# Interface substitutions in a nanobody directed at a KTSC domain protein

The starting design is a 119-residue nanobody (VHH) modelled against a bacterial KTSC domain-containing protein. All structures and binding effects described here come from computation, and none is a laboratory measurement.

Target sequence: MQPYRNLAGNSGVEAFDILHDGIKVRFVSGGTYLYDYRVPGRARVEEMKQLARAGRGLSTYIAKFGAEYAERID

Starting design: EVQLLESGGGEVQPGGSLRLSCAASGFTSRYTYMSWYRQAPGKQREWVSVIDSFGSIEYAESVKGRFTISRDNAKNTLYLQMSSLRAEDTAVYYCAKFIIGPGFPRRYWGQGTLVTVKP

Modelled complex:
Amino acid sequence: MQPYRNLAGNSGVEAFDILHDGIKVRFVSGGTYLYDYRVPGRARVEEMKQLARAGRGLSTYIAKFGAEYAERID
Amino acid sequence: EVQLLESGGGEVQPGGSLRLSCAASGFTSRYTYMSWYRQAPGKQREWVSVIDSFGSIEYAESVKGRFTISRDNAKNTLYLQMSSLRAEDTAVYYCAKFIIGPGFPRRYWGQGTLVTVKP
């Protein structure tokens, strides 16, 4: 997993892994969650990838638009 | 469990003001986001504003300069001060809480409060 840079310094996202049709997000509270084109959908996932790469805004975006995930992964 | 109850909705003339309240109870964490959304008749629910536990605030472009989100942590209450109201602001307004914490990321919704701006 790639570390989330957390450029704002206040994100609950710890790390992420970009997949072809999804993104895995690890939170500081523990747990890894898959977001994919099925849930929450392609548009949400692609925006999450952009924010993850940028290191800023991912957790706020999840709070605004992407709270549903496809699957919890250990 | 998290519970959210909105109040303060009502009828108002164009250019008027209202303050919405959202009484929150239940679990919270360091990574908590409180938000307002609205749904006009026949339209999809849209995001209005968010405030996080660190005081960072964002607004939808359509409400910037007219709406102010705030919170009172002692009362566990979220506010939306609406000013310069327009007919387009007519909607059911929803409070939401998103938590990153033990047990998962999750979003919780209130039941909504109706705001009507009369033509």
């Amino acid at each position: 997993m790639q570390p989330y840079r957390n450029l704002a310094g206040n994100s609950g996202v710890e790390a992420f892994d970009i997949l072809h049709d999804g993104i895995k997000v690890r939170f500081v509270s523990g747990g890894t969650y898959l977001y994919d084109y099925r849930v929450p959908g392609r548009a949400r996932v692609e925006e999450m990838k952009q924010l993850a790469r940028a290191g800023r805004g991912l957790s706020t975006y999840i709070a605004k638009f992407g709270a549903e995930y496809a699957e919890r992964i250990d | 469990e998290v519970q959210l109850l909105e109040s303060g909705g009502g009828e108002v003339q164009p250019g008027g003001s209202l303050r919405l309240s959202c009484a929150a109870s239940g679990f919270t964490s360091r990574y908590t986001y409180m938000s307002w959304y609205r749904q006009a008749p026949g339209k999809q629910r849209e995001w209005v504003s968010v405030i996080d536990s660190f005081g960072s605030i964002e607004y939808a472009e359509s409400v910037k300069g007219r709406f102010t989100i705030s919170r009172d942590n002692a009362k566990n209450t979220l506010y939306l001060q609406m000013s310069s109201l327009r007919a387009e602001d007519t909607a059911v307004y929803y409070c939401a809480k998103f938590i990153i914490g033990p047990g998962f990321p999750r979003r919780y919704w209130g039941q909504g409060t109706l705001v009507t701006v009369k033509p």

Numbering is sequential along each chain and follows no antibody scheme.

Much of the binder gathers around one target helix. Binder Tyr33 hydrogen-bonds to target Ser59 and rests on Thr60 and Ala63, while binder Tyr37 and Arg107 hydrogen-bond to the helix backbone and Phe98 lies alongside. Target Lys64 meets binder Trp47 and Val50 and forms a salt bridge with binder Glu58. Elsewhere, binder Tyr31 and Phe54 contact the loop around target Asn10, and CDR3 residues Ile100, Phe104 and Pro105 cover the target's strand residues Phe27 and Tyr33.

Each trial makes substitutions in the incumbent, the best binder so far, and is judged against it.

## Trial 1: proline 105 to isoleucine

Consider isoleucine in place of binder Pro105, which rests on target Phe27 and Tyr33. Predicted affinity falls sharply, and the starting design stays. The variant cannot be placed reliably on the target. Proline restricts the backbone, so its loss may disturb the shape of CDR3.

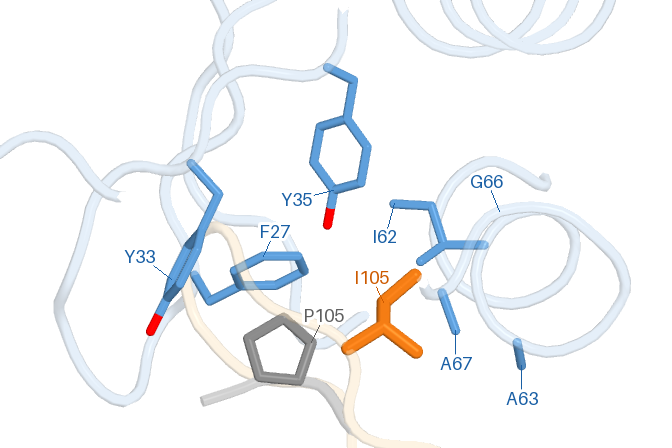
Proline 105 (gray) to isoleucine (orange), overlaid on the earlier pose, with target residues including Phe27, Tyr33 and Tyr35 in blue. In every panel, a dashed line is a polar contact in that particular model; some don't hold up in repeat predictions, and the text doesn't count them.

## Trial 2: phenylalanine 98 to tyrosine

Binder Phe98 lies against target Ile62, Ala63 and Ala67. With tyrosine here, the binder is predicted to hold the target less firmly, so phenylalanine stays. Tyrosine touches the same residues, but its hydroxyl probably pays a cost for leaving water to enter this nonpolar patch.

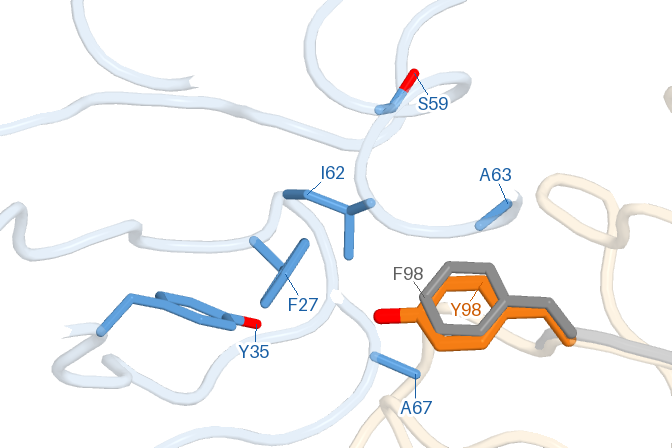
Phenylalanine 98 to tyrosine, near target Ile62, Ala63 and Ala67.

## Trial 3: phenylalanine 98 to tryptophan and phenylalanine 104 to tyrosine

Binder Phe98 sits at the end of the target helix, and Phe104 touches target Tyr33. For predicted binding, replacing them with tryptophan and tyrosine is strongly detrimental, and neither is kept. No dependable binding arrangement emerges. Tryptophan may be too bulky beside the helix, although the two effects cannot be separated.

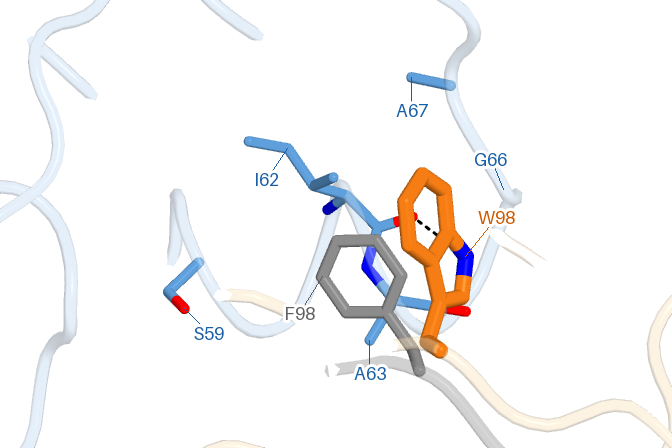
Phenylalanine 98 to tryptophan, near target Ser59, Ile62, Ala63 and Ala67.

## Trial 4: phenylalanine 104 to lysine and proline 105 to alanine

Consider lysine and alanine at binder Phe104 and Pro105, which together cover target Tyr33 and Phe27. Computed affinity is greatly lowered, and the pair is discarded. The binder's placement becomes uncertain. Losing proline is a plausible cause, given trial 1, but lysine may contribute.

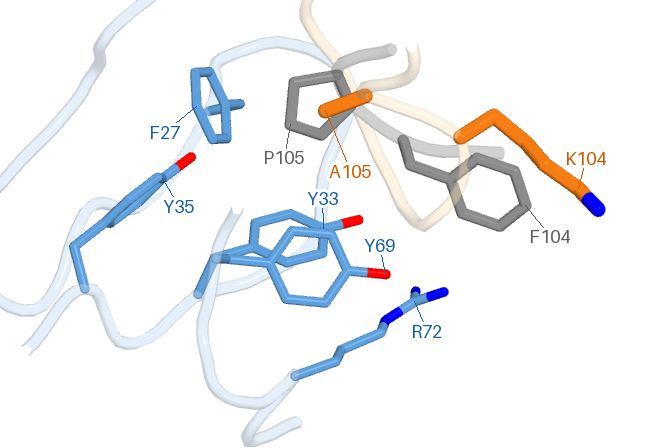
Phenylalanine 104 to lysine and proline 105 to alanine, near target Phe27, Tyr33 and Tyr69.

## Trial 5: proline 105 to methionine

Flexible methionine replaces binder Pro105 over target Phe27 and Tyr33. The modelled binder holds the target less firmly, and proline stays. The loss is smaller than with isoleucine, but again no trustworthy pose results. A nonpolar chain alone apparently cannot do the work of the compact ring.

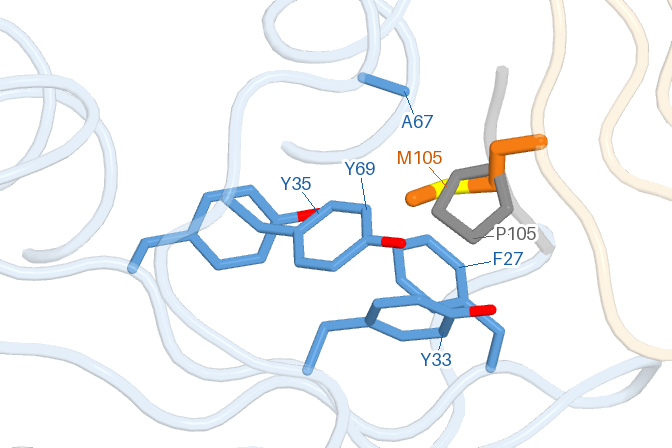
Proline 105 to methionine, near target Phe27, Tyr33 and Tyr35.

## Trial 6: phenylalanine 104 to leucine

Binder Phe104 leans on target Tyr33. For predicted binding, leucine at this position is roughly neutral, and the incumbent is unchanged. Leucine keeps the contact and also reaches target Arg72, suggesting that an aromatic ring is dispensable here.

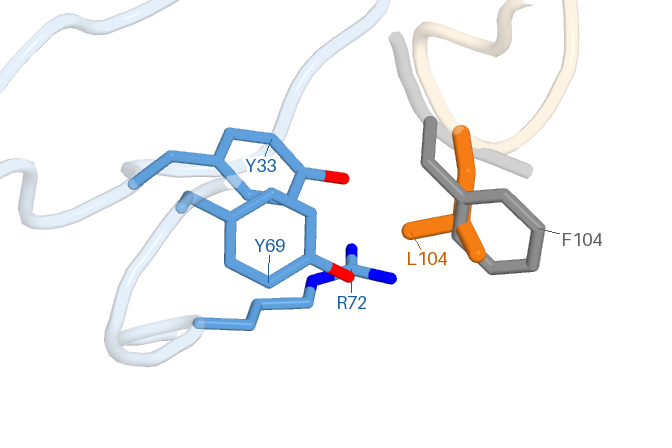
Phenylalanine 104 to leucine, near target Tyr33, Tyr69 and Arg72.

## Trial 7: phenylalanine 104 to arginine

Consider arginine in place of binder Phe104, again beside target Tyr33. Predicted affinity is raised, and this variant becomes the incumbent. Arginine touches the same tyrosine, so the contacts alone do not explain the gain. Its positively charged guanidinium group may form a cation–π interaction with the aromatic ring.

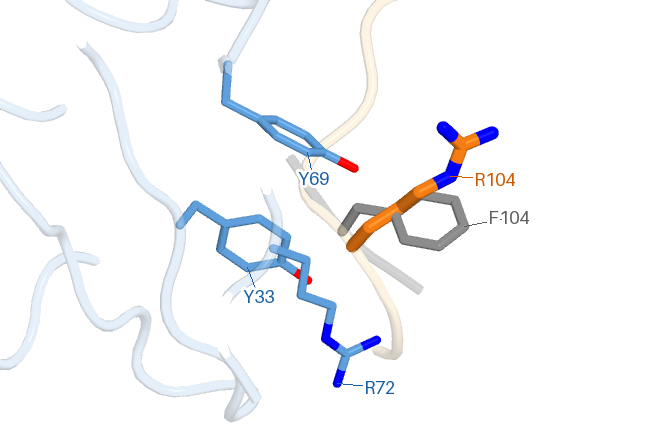
Phenylalanine 104 to arginine, near target Tyr33, Tyr69 and Arg72.

## Trial 8: proline 105 to leucine

Binder Pro105 still sits on target Phe27 and Tyr33. With leucine there, the binder is expected to hold the target far less firmly, and proline is retained. The model cannot settle how the variant docks. As before, altered loop geometry or crowding may be responsible.

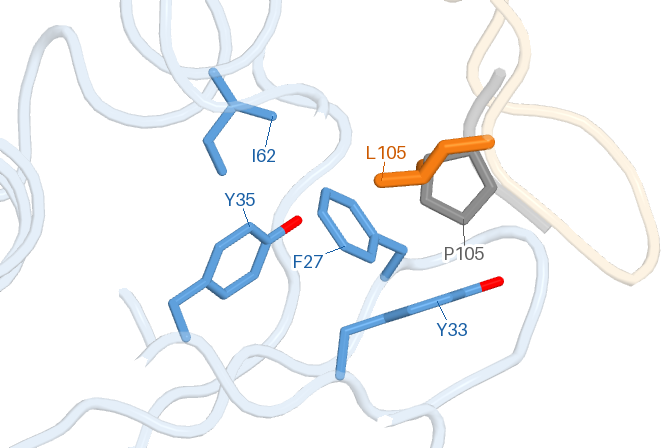
Proline 105 to leucine, near target Phe27, Tyr33, Tyr35 and Ile62.

## Trial 9: arginine 104 to phenylalanine and arginine 107 to glutamine

Binder Arg104 touches target Tyr33, while binder Arg107 hydrogen-bonds to the backbone of target Ile62 and Ala63 and rests on Ala67. For computed binding, the change to phenylalanine and glutamine is detrimental, so both arginines stay.

Binder Phe104 makes a backbone hydrogen bond to target Tyr33, and Gln107 keeps only the contact with target Ala67. Both the reversal of trial 7 and the lost hydrogen bonds to the helix could contribute.

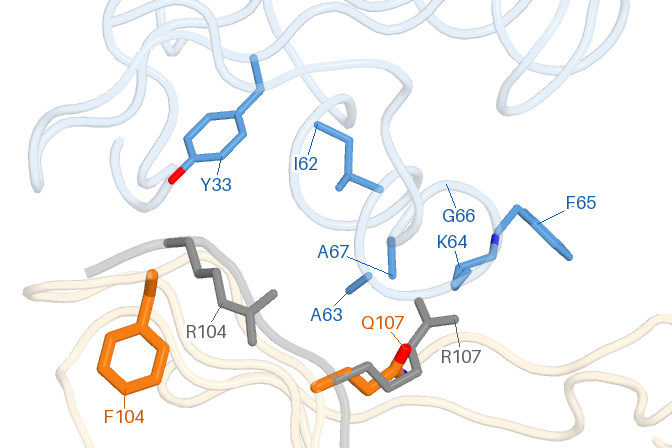
Arginine 104 to phenylalanine and arginine 107 to glutamine, near target Tyr33 and Ile62 through Ala67.

## Trial 10: arginine 104 to tryptophan

Consider tryptophan for binder Arg104, the neighbour of target Tyr33. Predicted affinity is lowered, and arginine remains. Tryptophan still meets the tyrosine. Taken with phenylalanine and leucine, this suggests that charge or flexible reach matters more here than nonpolar surface.

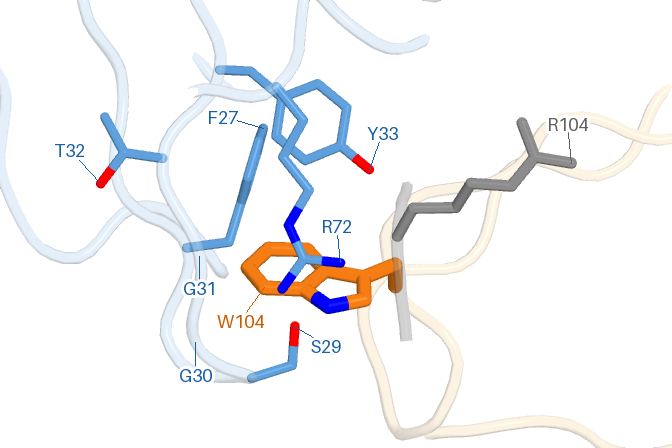
Arginine 104 to tryptophan, near target Phe27, Ser29 through Tyr33, and Arg72.

## Trial 11: valine 50 to isoleucine

Binder Val50, in CDR2, contacts target Lys64. With isoleucine, the binder is predicted to hold the target more firmly, and the substitution joins Arg104 in the incumbent. Ile50 keeps target Lys64 and adds Thr60 and Ala63. Its extra carbon probably fills a small gap against the helix while preserving valine's branched shape.

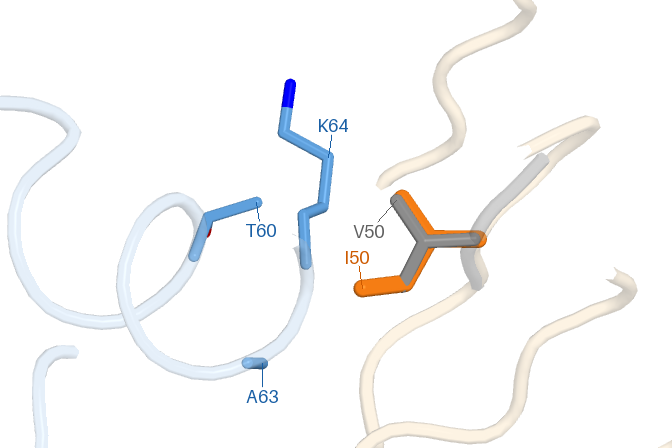
Valine 50 to isoleucine, near target Thr60, Ala63 and Lys64.

## Trial 12: arginine 104 to phenylalanine and arginine 107 to glutamine, with Ile50 present

Binder Arg104 now touches target Tyr33 and Tyr69, and binder Arg107 hydrogen-bonds to the backbone of target Ile62, Ala63 and Lys64. For predicted binding, introducing phenylalanine and glutamine is strongly detrimental, and the incumbent stands.

Phenylalanine retains only target Tyr33, and glutamine only the existing contact with target Ala67. The penalty may exceed that of trial 9 because the arginines have more interactions to lose in this background.

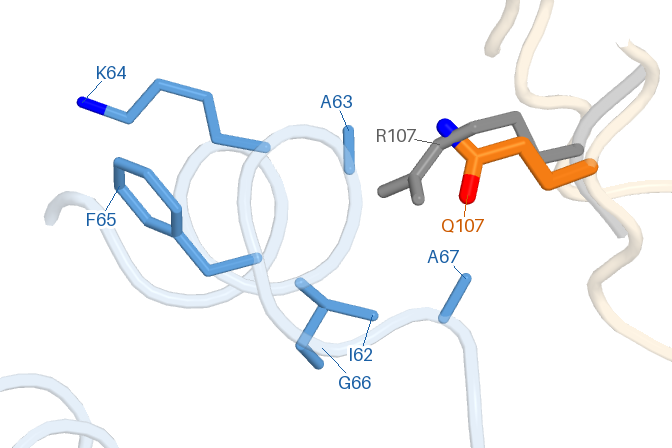
Arginine 107 to glutamine, near target Ile62 through Ala67.

## Trial 13: serine 29 to glycine and proline 102 to arginine

Consider glycine for binder Ser29, a CDR1 residue with no persistent target contact, together with arginine for binder Pro102, a CDR3 residue that grazes the target's own Ser29. Computed affinity is raised, and both substitutions are carried forward.

Glycine makes no lasting contact either, and arginine only brushes the same serine. The backbone hydrogen bond from binder Gly101 to target Ser29 disappears, as does the bond from binder Arg107 to target Ile62. The contacts therefore do not explain the gain. Loop flexibility or charge may matter, but neither substitution can be credited alone.

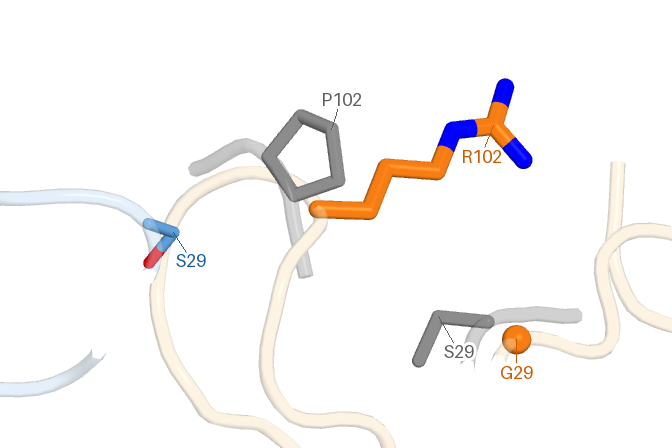
Binder serine 29 to glycine and proline 102 to arginine, with target Ser29.

## Trial 14: glycine 103 to aspartate and arginine 104 to phenylalanine

Binder Gly103 lightly contacts target Ser29 and Tyr33, while Arg104 lies against target Tyr33 and Tyr69. With aspartate and phenylalanine, the modelled binder holds the target much less firmly, and both are discarded.

Aspartate only skims target Ser29, and phenylalanine loses target Tyr69. Binder Arg107 also trades its backbone bond with target Lys64 for one with Ile62. Removing Arg104 probably accounts for part of the loss, and replacing glycine may strain the loop.

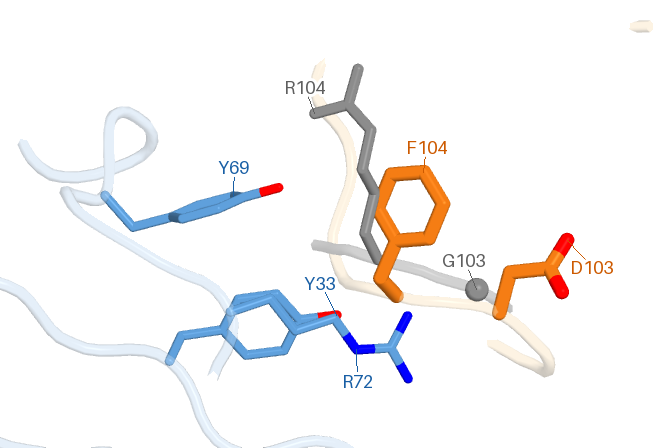
Glycine 103 to aspartate and arginine 104 to phenylalanine, near target Tyr33, Tyr69 and Arg72.

## Trial 15: arginine 107 to leucine

Binder Arg107 hydrogen-bonds to the backbone of target Ala63 and Lys64 and touches Ala67. For predicted binding, leucine here is detrimental, so arginine stays.

Leucine contacts target Gly66 instead, and binder Trp47 loses its contact with target Phe65. The end of a helix exposes backbone carbonyl oxygens, which probably favor a positively charged hydrogen-bond donor over a hydrocarbon side chain.

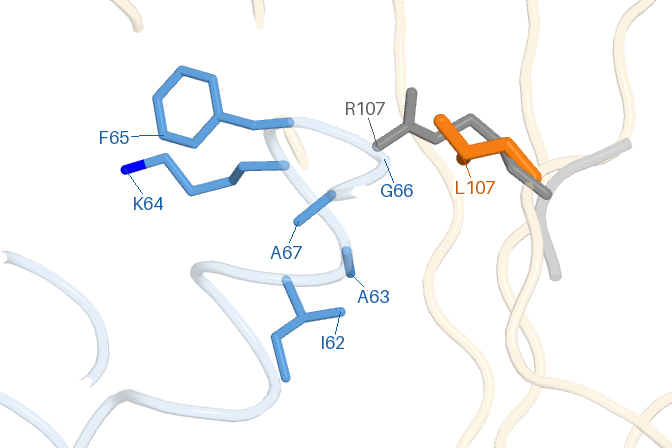
Arginine 107 to leucine, near target Ile62 through Ala67.

## Trial 16: phenylalanine 54 to tyrosine and arginine 104 to phenylalanine

Consider tyrosine for binder Phe54, which meets target Asn10 from CDR2, and phenylalanine for binder Arg104, beside target Tyr33 and Tyr69. Predicted affinity drops steeply, and neither is adopted. Tyrosine keeps target Asn10, whereas phenylalanine again lacks the contact with target Tyr69. Losing arginine likely contributes, though a cost from the new hydroxyl cannot be excluded.

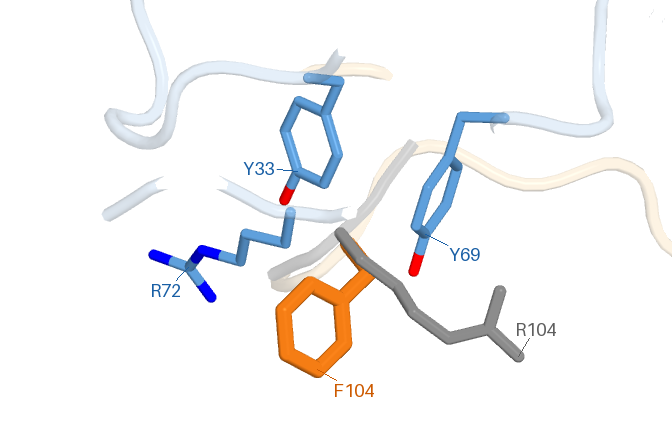
Arginine 104 to phenylalanine, near target Tyr33, Tyr69 and Arg72.

## Trial 17: phenylalanine 54 to tyrosine and arginine 107 to aspartate

Binder Phe54 touches target Asn10, and binder Arg107 bonds to the backbone of target Ala63 and Lys64. With tyrosine and aspartate, the binder is predicted to hold the target far less firmly, and the incumbent remains.

The complex is too uncertain for contacts to be assigned. A negative charge would plausibly be repelled by the carbonyls at the helix end, but neither substitution is tested alone.

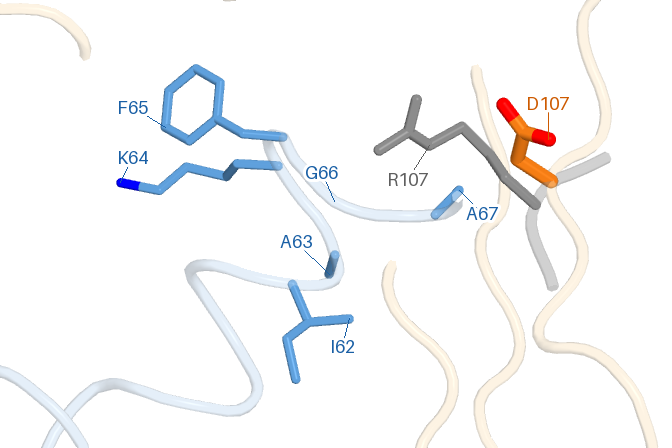
Arginine 107 to aspartate, near target Ile62 through Ala67.

## The final design

The best design is that of trial 13, which is predicted to bind far better than the start and has a confidently modelled interface. It carries serine 29 to glycine, valine 50 to isoleucine, proline 102 to arginine and phenylalanine 104 to arginine.

Final sequence: EVQLLESGGGEVQPGGSLRLSCAASGFTGRYTYMSWYRQAPGKQREWVSIIDSFGSIEYAESVKGRFTISRDNAKNTLYLQMSSLRAEDTAVYYCAKFIIGRGRPRRYWGQGTLVTVKP

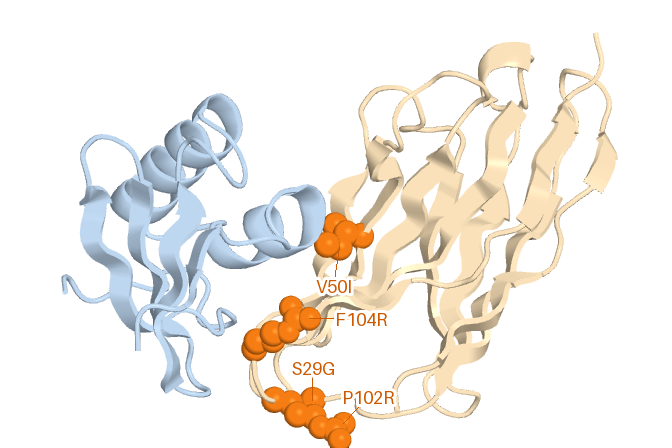
The whole final complex, with the target pale blue, the binder pale orange and side chains that differ from the start as orange spheres.

## What this target wants from a binder

Along the target helix, the predictions favor closely fitted nonpolar side chains: isoleucine over valine at binder position 50, and phenylalanine over tyrosine at 98. At the helix end they favor binder Arg107, which donates hydrogen bonds to the target backbone. Over the target's aromatic residues, they favor binder Pro105 against target Phe27 and Tyr33, and binder Arg104 against target Tyr33 and Tyr69. Binder Gly29 and Arg102 are favored as a pair, for reasons that remain unclear.

Binder Tyr31, Tyr33, Tyr37, Trp47, Phe54, Glu58 and Ile100 supply the remaining packing, hydrogen bonds and salt bridge. None is varied alone, so their best side chains are unknown.

The predictions argue most consistently against replacing binder Pro105, since every variant without it loses a reliable pose. They also disfavor an added hydroxyl at 98, an aromatic ring in place of Arg104, and leucine at 107. Tryptophan at 98, aspartate at 103, tyrosine at 54, and glutamine or aspartate at 107 warrant caution, although each appears only in a pair.